Designing a nanobody against Frankiaceae HypA

How can a protein grip a surface where a few greasy side chains lie among charges of both signs? This site on the hydrogenase maturation factor HypA combines a helix rich in glutamate and arginine with neighboring strands and glutamine-bearing loops. A binder must cover the nonpolar parts while leaving the polar groups in contact with partners or water. Every structure and outcome here is computed, and none rests on a binding measurement.

Target sequence: MHEMGVTTEIVERVSDRLASAAPPGAKVAAVRLEIGRLSGYTAESVRGCFELAAAGTPLEGARLDVTEPAGHGTCRTCGHAVDVADPLATCPSCGGTDLMVQDGQQLRVLGVELAPDAPAANRAGSG

Starting nanobody: QVQLVESGGGLVQAGGSLKVSCAASGRTDDIFTMAWFRQAPGKEREFVSGIRRRIPPNYADSVKGRFTISRDNTKNTVSLQMDSLKPEDTAVYYCAASGAIYGGIMHEENVDYWGQGTQVTVSS

In silico complex, binder last:
Amino acid sequence: MHEMGVTTEIVERVSDRLASAAPPGAKVAAVRLEIGRLSGYTAESVRGCFELAAAGTPLEGARLDVTEPAGHGTCRTCGHAVDVADPLATCPSCGGTDLMVQDGQQLRVLGVELAPDAPAANRAGSG
Amino acid sequence: QVQLVESGGGLVQAGGSLKVSCAASGRTDDIFTMAWFRQAPGKEREFVSGIRRRIPPNYADSVKGRFTISRDNTKNTVSLQMDSLKPEDTAVYYCAASGAIYGGIMHEENVDYWGQGTQVTVSS
């Protein structure tokens, strides 16, 4: 099952970007993730792996906000554009089953929401 | 921006082997997936193989068992070792990169960066 590998890579890449671009000690409140419906992954399966992969990282406890878009395709029989929500989709214009799938297999990080600053204000207020 | 440069194409006899390579430069930390596509004359460009850091590489059915994709992260280089070559493998081979992760076949519309291609010709 490849969900853990994919999820680990996401956590590592977000953690690396935080280390270079965010204040020291920053924590992640949420990760916005796109999971194409033809990817073979589901929000449920990825969330389980994410909880495990995020433990001990700045992403520990973060929310995973998932969208699951349909793919886009073209019917090879009639040439019309088709939204492909699953591998058994058919062309709504002609009923054809020969669809050229153009996307929907992606898993992409769309954004990251940082947690509010920890209340270490007593130290930061010394001036 | 990411730039992709292919090398290693050429002429080889059927049954022979060839290795093509792709060097990535620029903002390579934005790349999650690297892949090879190919386009034979008169045909649409098709996915050949893709590689990611944490999941096994994948292959089009037509090349499984004959082609091996590998990555050298220290040099940002992806290579495709092509063994048992057939005339049907004749094509321009393109390096491709994406900021998305793919567990399956990568489609052209999800490619963020393309190389210029390298010609592989397999003679009978």

Numbering is sequential along each chain and follows no antibody scheme. All mutations are in the binder, and each trial is compared with the parent sequence, the best design up to that point.

What follows from Y102->K, at a CDR3 tyrosine that rests against target Q106? The mutation is predicted to impair binding. No reliable bound arrangement emerges, so the lysine's contacts are unknown. Its positive charge may be unwelcome near target R108.

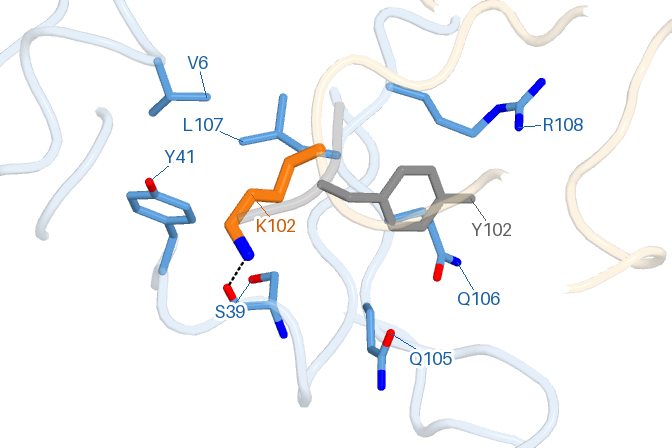
Y102->K with target Q105, Q106 and R108 among the residues in blue, the old side chain in gray and the new one in orange. Dashes in these pictures mark polar contacts in a single prediction; some don't hold up in repeat predictions, and the text doesn't count them.

Binder A100, also in CDR3, sits against target R108, so how does A100->M fare? It is expected to hurt, and the complex cannot be modelled with confidence. One possibility is that methionine needs more room than this spot offers.

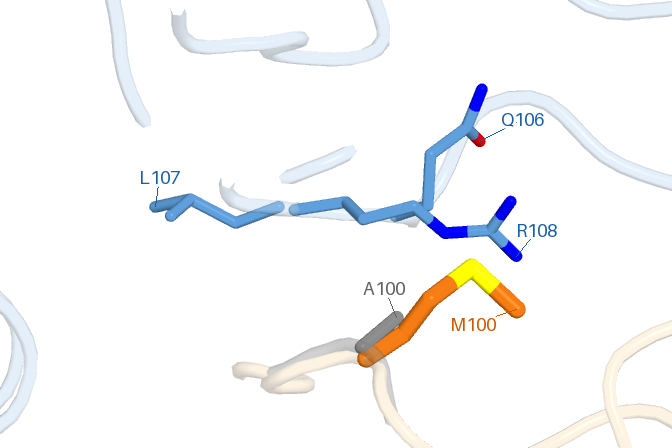
A100->M beside target Q106, L107 and R108.

What of G99->Y with I105->F, where the CDR3 glycine only grazes target R108 and the isoleucine makes a backbone hydrogen bond with target Q105? The pair is predicted to be damaging and leaves the binder's placement uncertain. Two new rings could crowd the loop, but neither can be blamed individually.

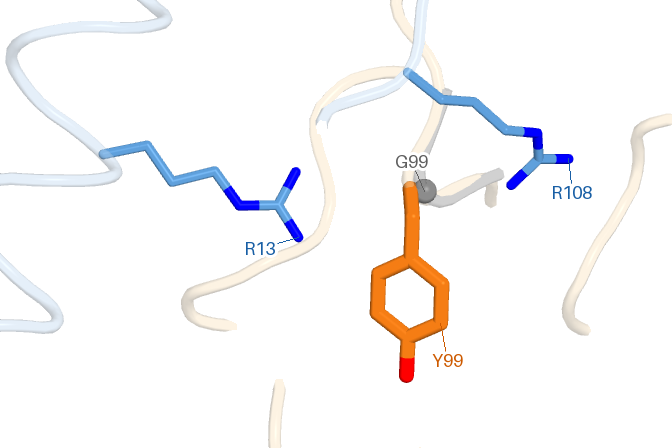
G99->Y with target R13 and R108.

How does Y102->M affect a position whose ring contacts target Q106? The mutation is predicted to be tolerated. Methionine lies against both Q105 and Q106 of the target, suggesting that a flexible, uncharged chain can stand in for the ring.

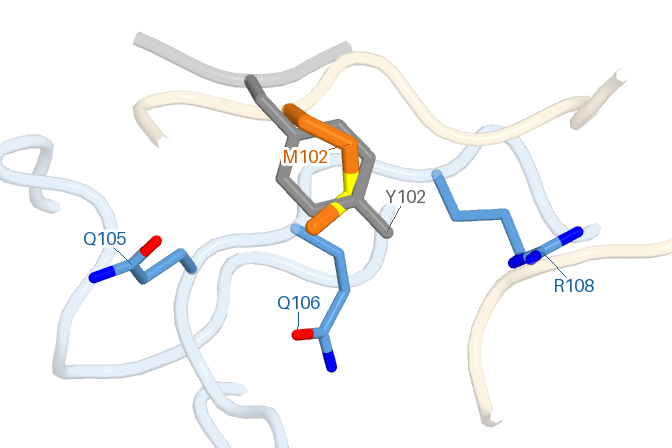
Y102->M near target Q105, Q106 and R108.

What happens when D30->N, at a CDR1 aspartate salt-bridged to target R17, accompanies Y102->L, at the tyrosine against target Q106? Together they are expected to hurt. With no dependable model of the complex, the lost charge and the branched leucine remain inseparable as possible causes.

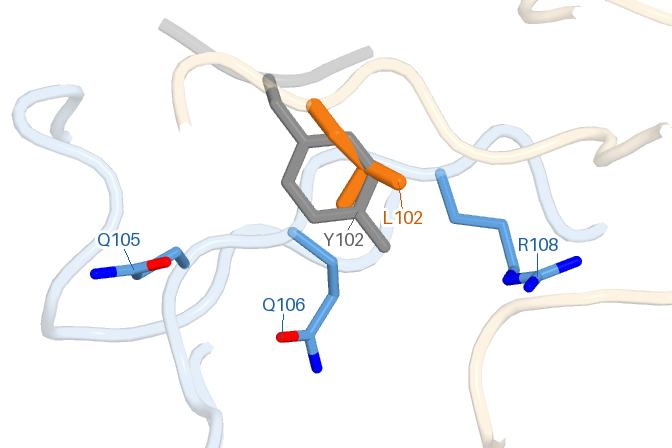
Y102->L near target Q105, Q106 and R108.

Binder I101 in CDR3 touches target V6 and I10 and pairs its backbone with target L107, while binder I105 hydrogen-bonds to target Q105, so what do I101->L and I105->R do together? Predicted binding is about unchanged. Leucine keeps the backbone bond and touches target V6 and E9, while arginine merely brushes Q105. Binder R53 gains contacts with target E9 and D16, which may offset the lost hydrogen bond.

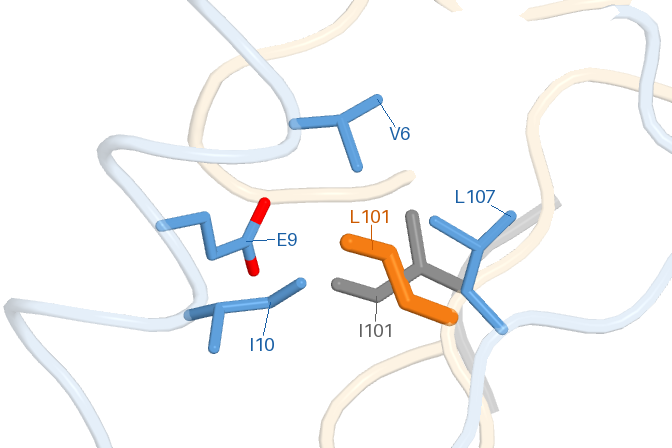
I101->L among target V6, E9, I10 and L107.

What is the effect of A100->P, at the alanine against target R108? It is predicted to be severely damaging, and no trustworthy complex results. Proline restricts the backbone and lacks an amide hydrogen, so it may distort the stretch where binder I101 pairs with target L107.

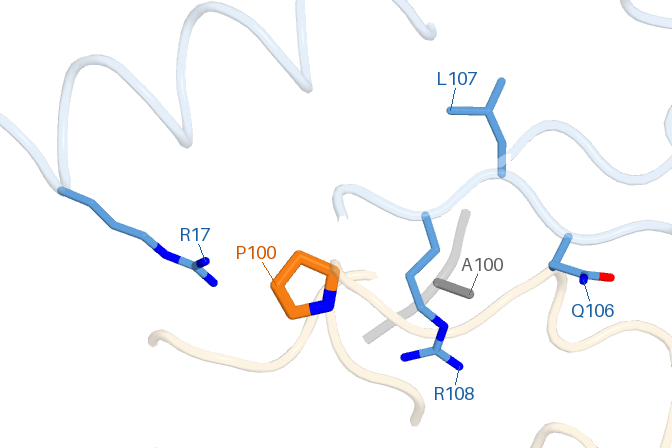
A100->P laid onto the parent's pose, with target Q106, L107 and R108.

How does the design respond to I55->S, at a CDR2 residue touching target V6? The mutation is expected to make little difference. Serine finds no lasting partner, and binder R54 and P56 lose contact with target G5 and H2, respectively. New salt bridges from binder R52 and R53 to target E9 and D16 may compensate.

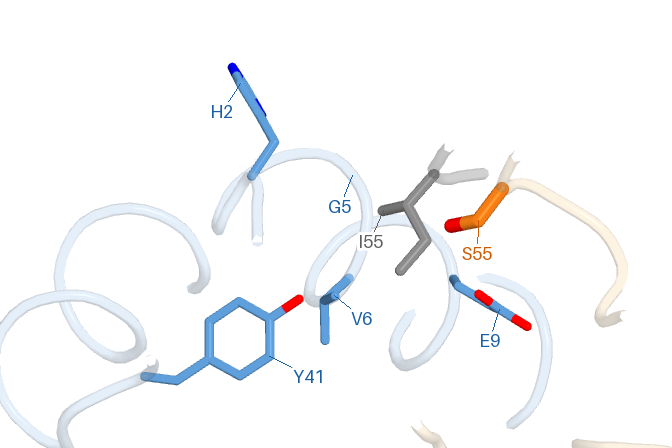
I55->S near target H2, G5, V6 and E9.

What comes of G99->E with E109->G, at CDR3 residues that only skim the target, the first at R108 and the second at Q102 and D103? This pair is predicted to improve binding greatly, and both mutations enter the parent sequence. Binder E99 still only skims R108, and G109 has no persistent contact. Binder N110 gains a hydrogen bond to the backbone of target Q102, while binder H107 leaves D103. An acid near R108, one fewer acid near D103 or a reshaped loop could each contribute, but the trial cannot separate them.

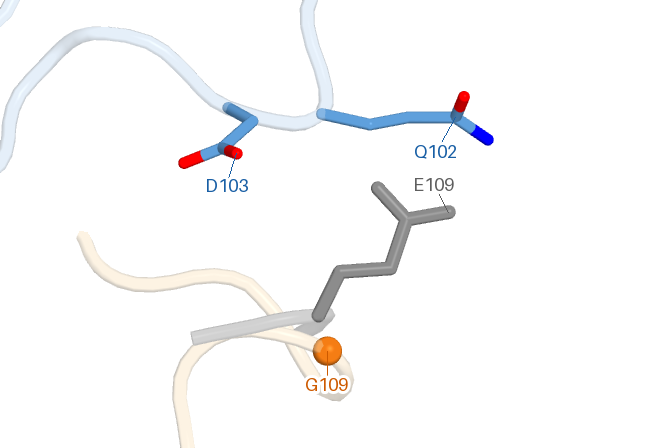
E109->G beside target Q102 and D103.

Where does N110->D lead, given that this asparagine bonds to the backbone of target Q102? The prediction is essentially neutral, so the parent sequence stays. Aspartate cannot donate that hydrogen bond and lies against target D103 instead. Other contacts shift, including a new salt bridge from binder E44 to target R76, so the asparagine's bond appears replaceable.

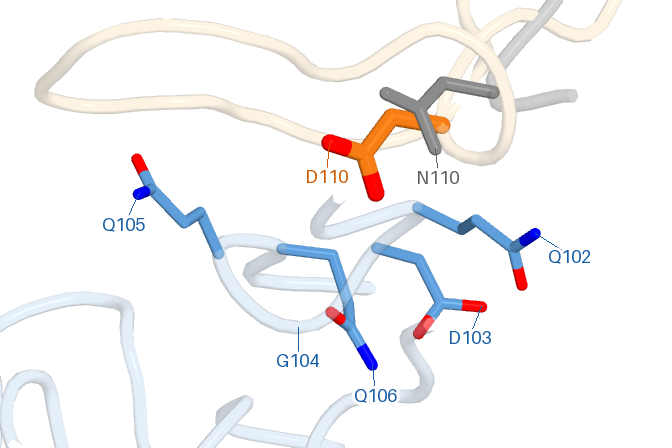
N110->D beside target Q102, D103 and Q105.

What does D30->V do to a design in which this aspartate forms a salt bridge with target R17? It is expected to help, and valine is carried forward. Valine makes only glancing contact with target R13 and R17, but binder D29 takes over the bridge. A plausible reading is that one acid satisfies R17, and that position 29 presents it better.

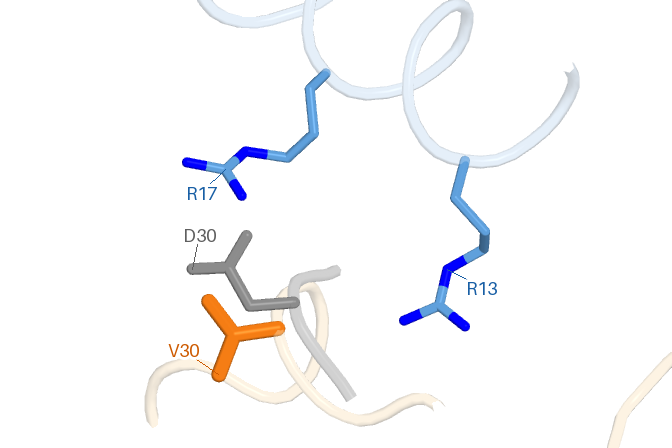
D30->V beside target R13 and R17.

Binder V30 grazes target R13 and R17, and binder I101 now touches target V6 and L107, so what results from V30->D with I101->F? The combination is predicted to impair binding. Phenylalanine keeps those contacts and the backbone bond, and also reaches target Y41. Aspartate reclaims target R17 from binder D29, and binder R53 loses contact with target E9. Reversing the previous gain could account for the decline, leaving phenylalanine's own effect unknown.

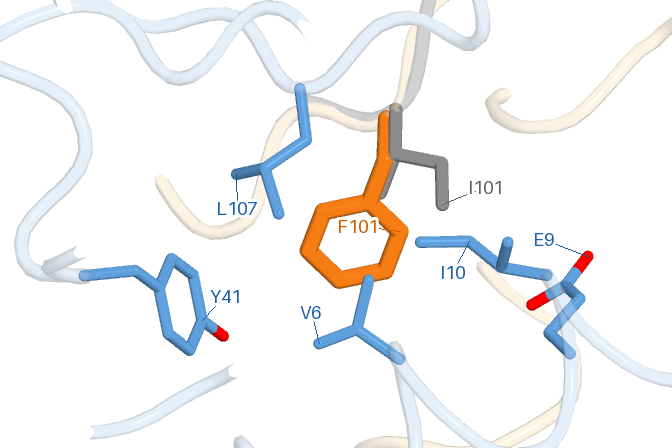
I101->F among target V6, E9, I10, Y41 and L107.

How does P56->W fare, at a CDR2 proline lying against target H2? A damaging effect is predicted. Tryptophan makes no sustained contact. Despite new salt bridges elsewhere, binder I31 loses its backbone hydrogen bond with target R13, and binder F32 and R53 separate from target E9. Proline may be holding a loop shape that seats the binder on the helix.

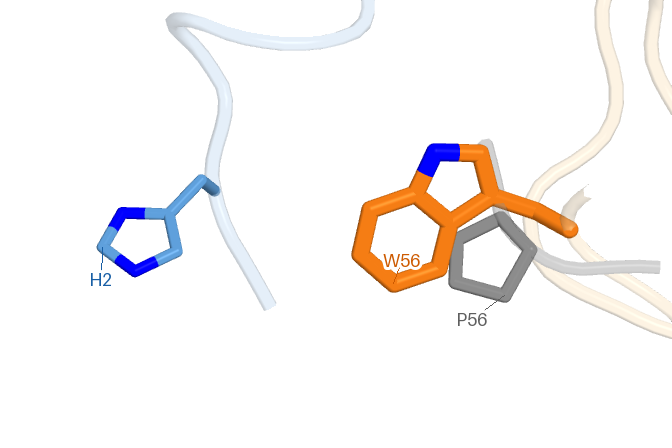
P56->W near target H2.

Binder R27 in CDR1 places its positive charge near that of target R17, so what does R27->N bring? The mutation is expected to hurt. Asparagine has no stable contact with the target, and the contacts do not explain the result. Removing an apparent repulsion does not guarantee a gain.

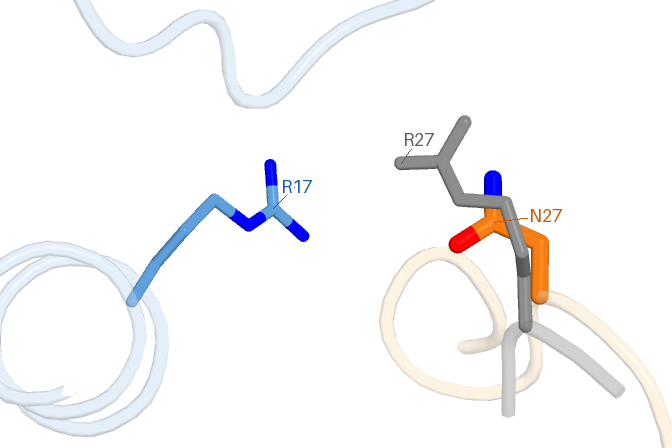
R27->N near target R17.

What about I101->W, at the residue that touches target V6 and L107 and pairs with the L107 backbone? It is predicted to be advantageous and joins the parent sequence. Tryptophan retains those interactions, reaches target Y41 and hydrogen-bonds to target E9, although binder P56 loses contact with target H2. The indole probably suits this mixed surface because it offers both a broad nonpolar face and an NH donor.

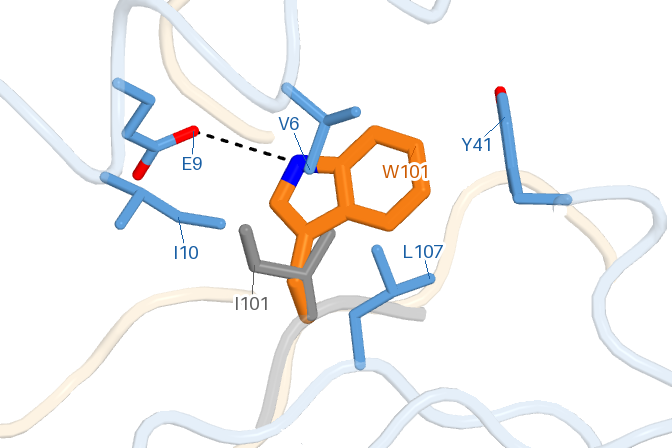
I101->W among target V6, E9, I10, Y41 and L107.

What follows from W101->L with E108->P, where the tryptophan engages target V6, E9, Y41 and L107 and the CDR3 glutamate has no regular partner? Binding is predicted to be impaired. Leucine keeps the backbone bond and touches V6 and E9, but loses the Y41 contact and the hydrogen bond to E9. Those losses are a likely cause, though the proline, also without target contacts, could alter the loop.

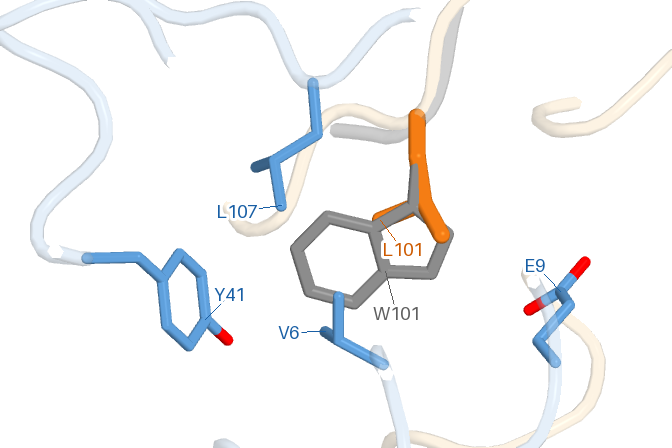
W101->L among target V6, E9, Y41 and L107.

How do I31->E and I105->R act together, when binder I31 in CDR1 makes a backbone hydrogen bond with target R13 and binder I105 now only brushes target Q105? They are expected to hurt badly. The glutamate lies against target E9, acid beside acid, and binder F32 loses its contacts with target E9, I10 and R13. The arginine still only brushes Q105. Since I105->R appeared in a tolerated pair earlier, suspicion falls on the glutamate, although it is not tested alone.

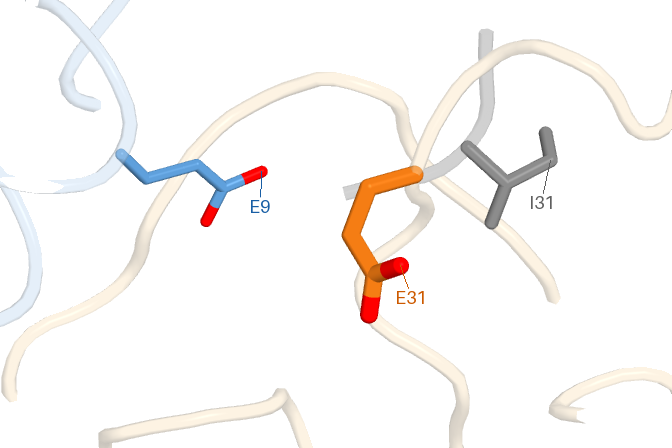
I31->E beside target E9, with the old binder laid onto the new pose.

What does V30->D do by itself, at the valine lightly touching target R13 and R17? The predicted damage is large. Aspartate forms a salt bridge with R17, but binder R53 again loses contact with target E9. This acid may pull the binder into a poorer fit along the helix, a cost that its own bridge does not repay.

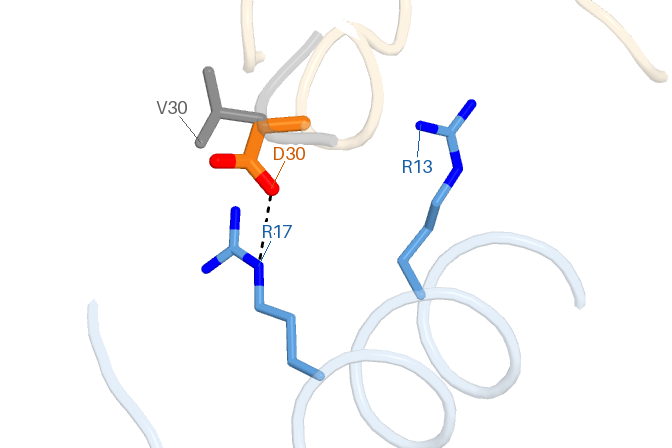
V30->D beside target R13 and R17.

The best design overall carries D30->V, G99->E, I101->W and E109->G. Its interface is modelled with confidence, and it is predicted to bind far better than the starting nanobody.

Final sequence: QVQLVESGGGLVQAGGSLKVSCAASGRTDVIFTMAWFRQAPGKEREFVSGIRRRIPPNYADSVKGRFTISRDNTKNTVSLQMDSLKPEDTAVYYCAASEAWYGGIMHEGNVDYWGQGTQVTVSS

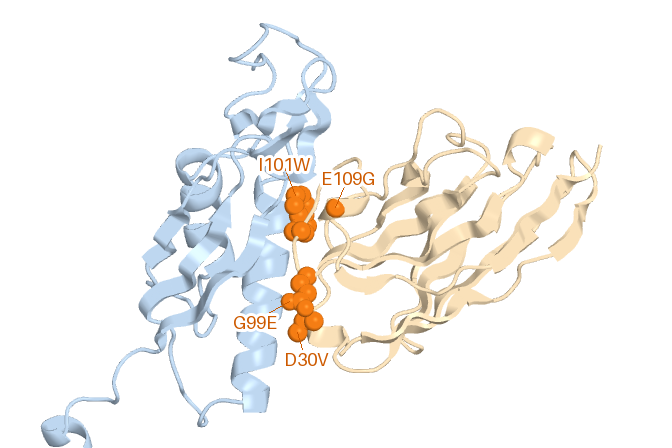
The final complex, with the target in pale blue, the binder in pale orange and the side chains that differ from the start as orange spheres.

Along the target's helix, the predictions favor an acid at binder position 29 to meet R17, with valine rather than a second acid at 30. Binder I31 supplies a backbone hydrogen bond with target R13, and the ring of binder F32 covers target E9, I10 and R13. Binder R53 and R54 provide positive charges for target E12, while proline is preferred to tryptophan at 56.

In CDR3, the predictions favor tryptophan at 101, which spans target V6, Y41 and L107, donates a hydrogen bond to E9 and pairs its backbone with L107. Beside it, they favor a small alanine at 100 against target R108, and tyrosine or methionine at 102 against target Q105 and Q106. Binder E99 and G109 are favored as a pair, and R27 is worth keeping for reasons the contacts do not reveal. The models argue against methionine and especially proline at 100, lysine at 102, and probably an acid at 31 facing target E9. They also caution against judging a mutation by a single salt bridge, since the fit of its neighbors can matter more.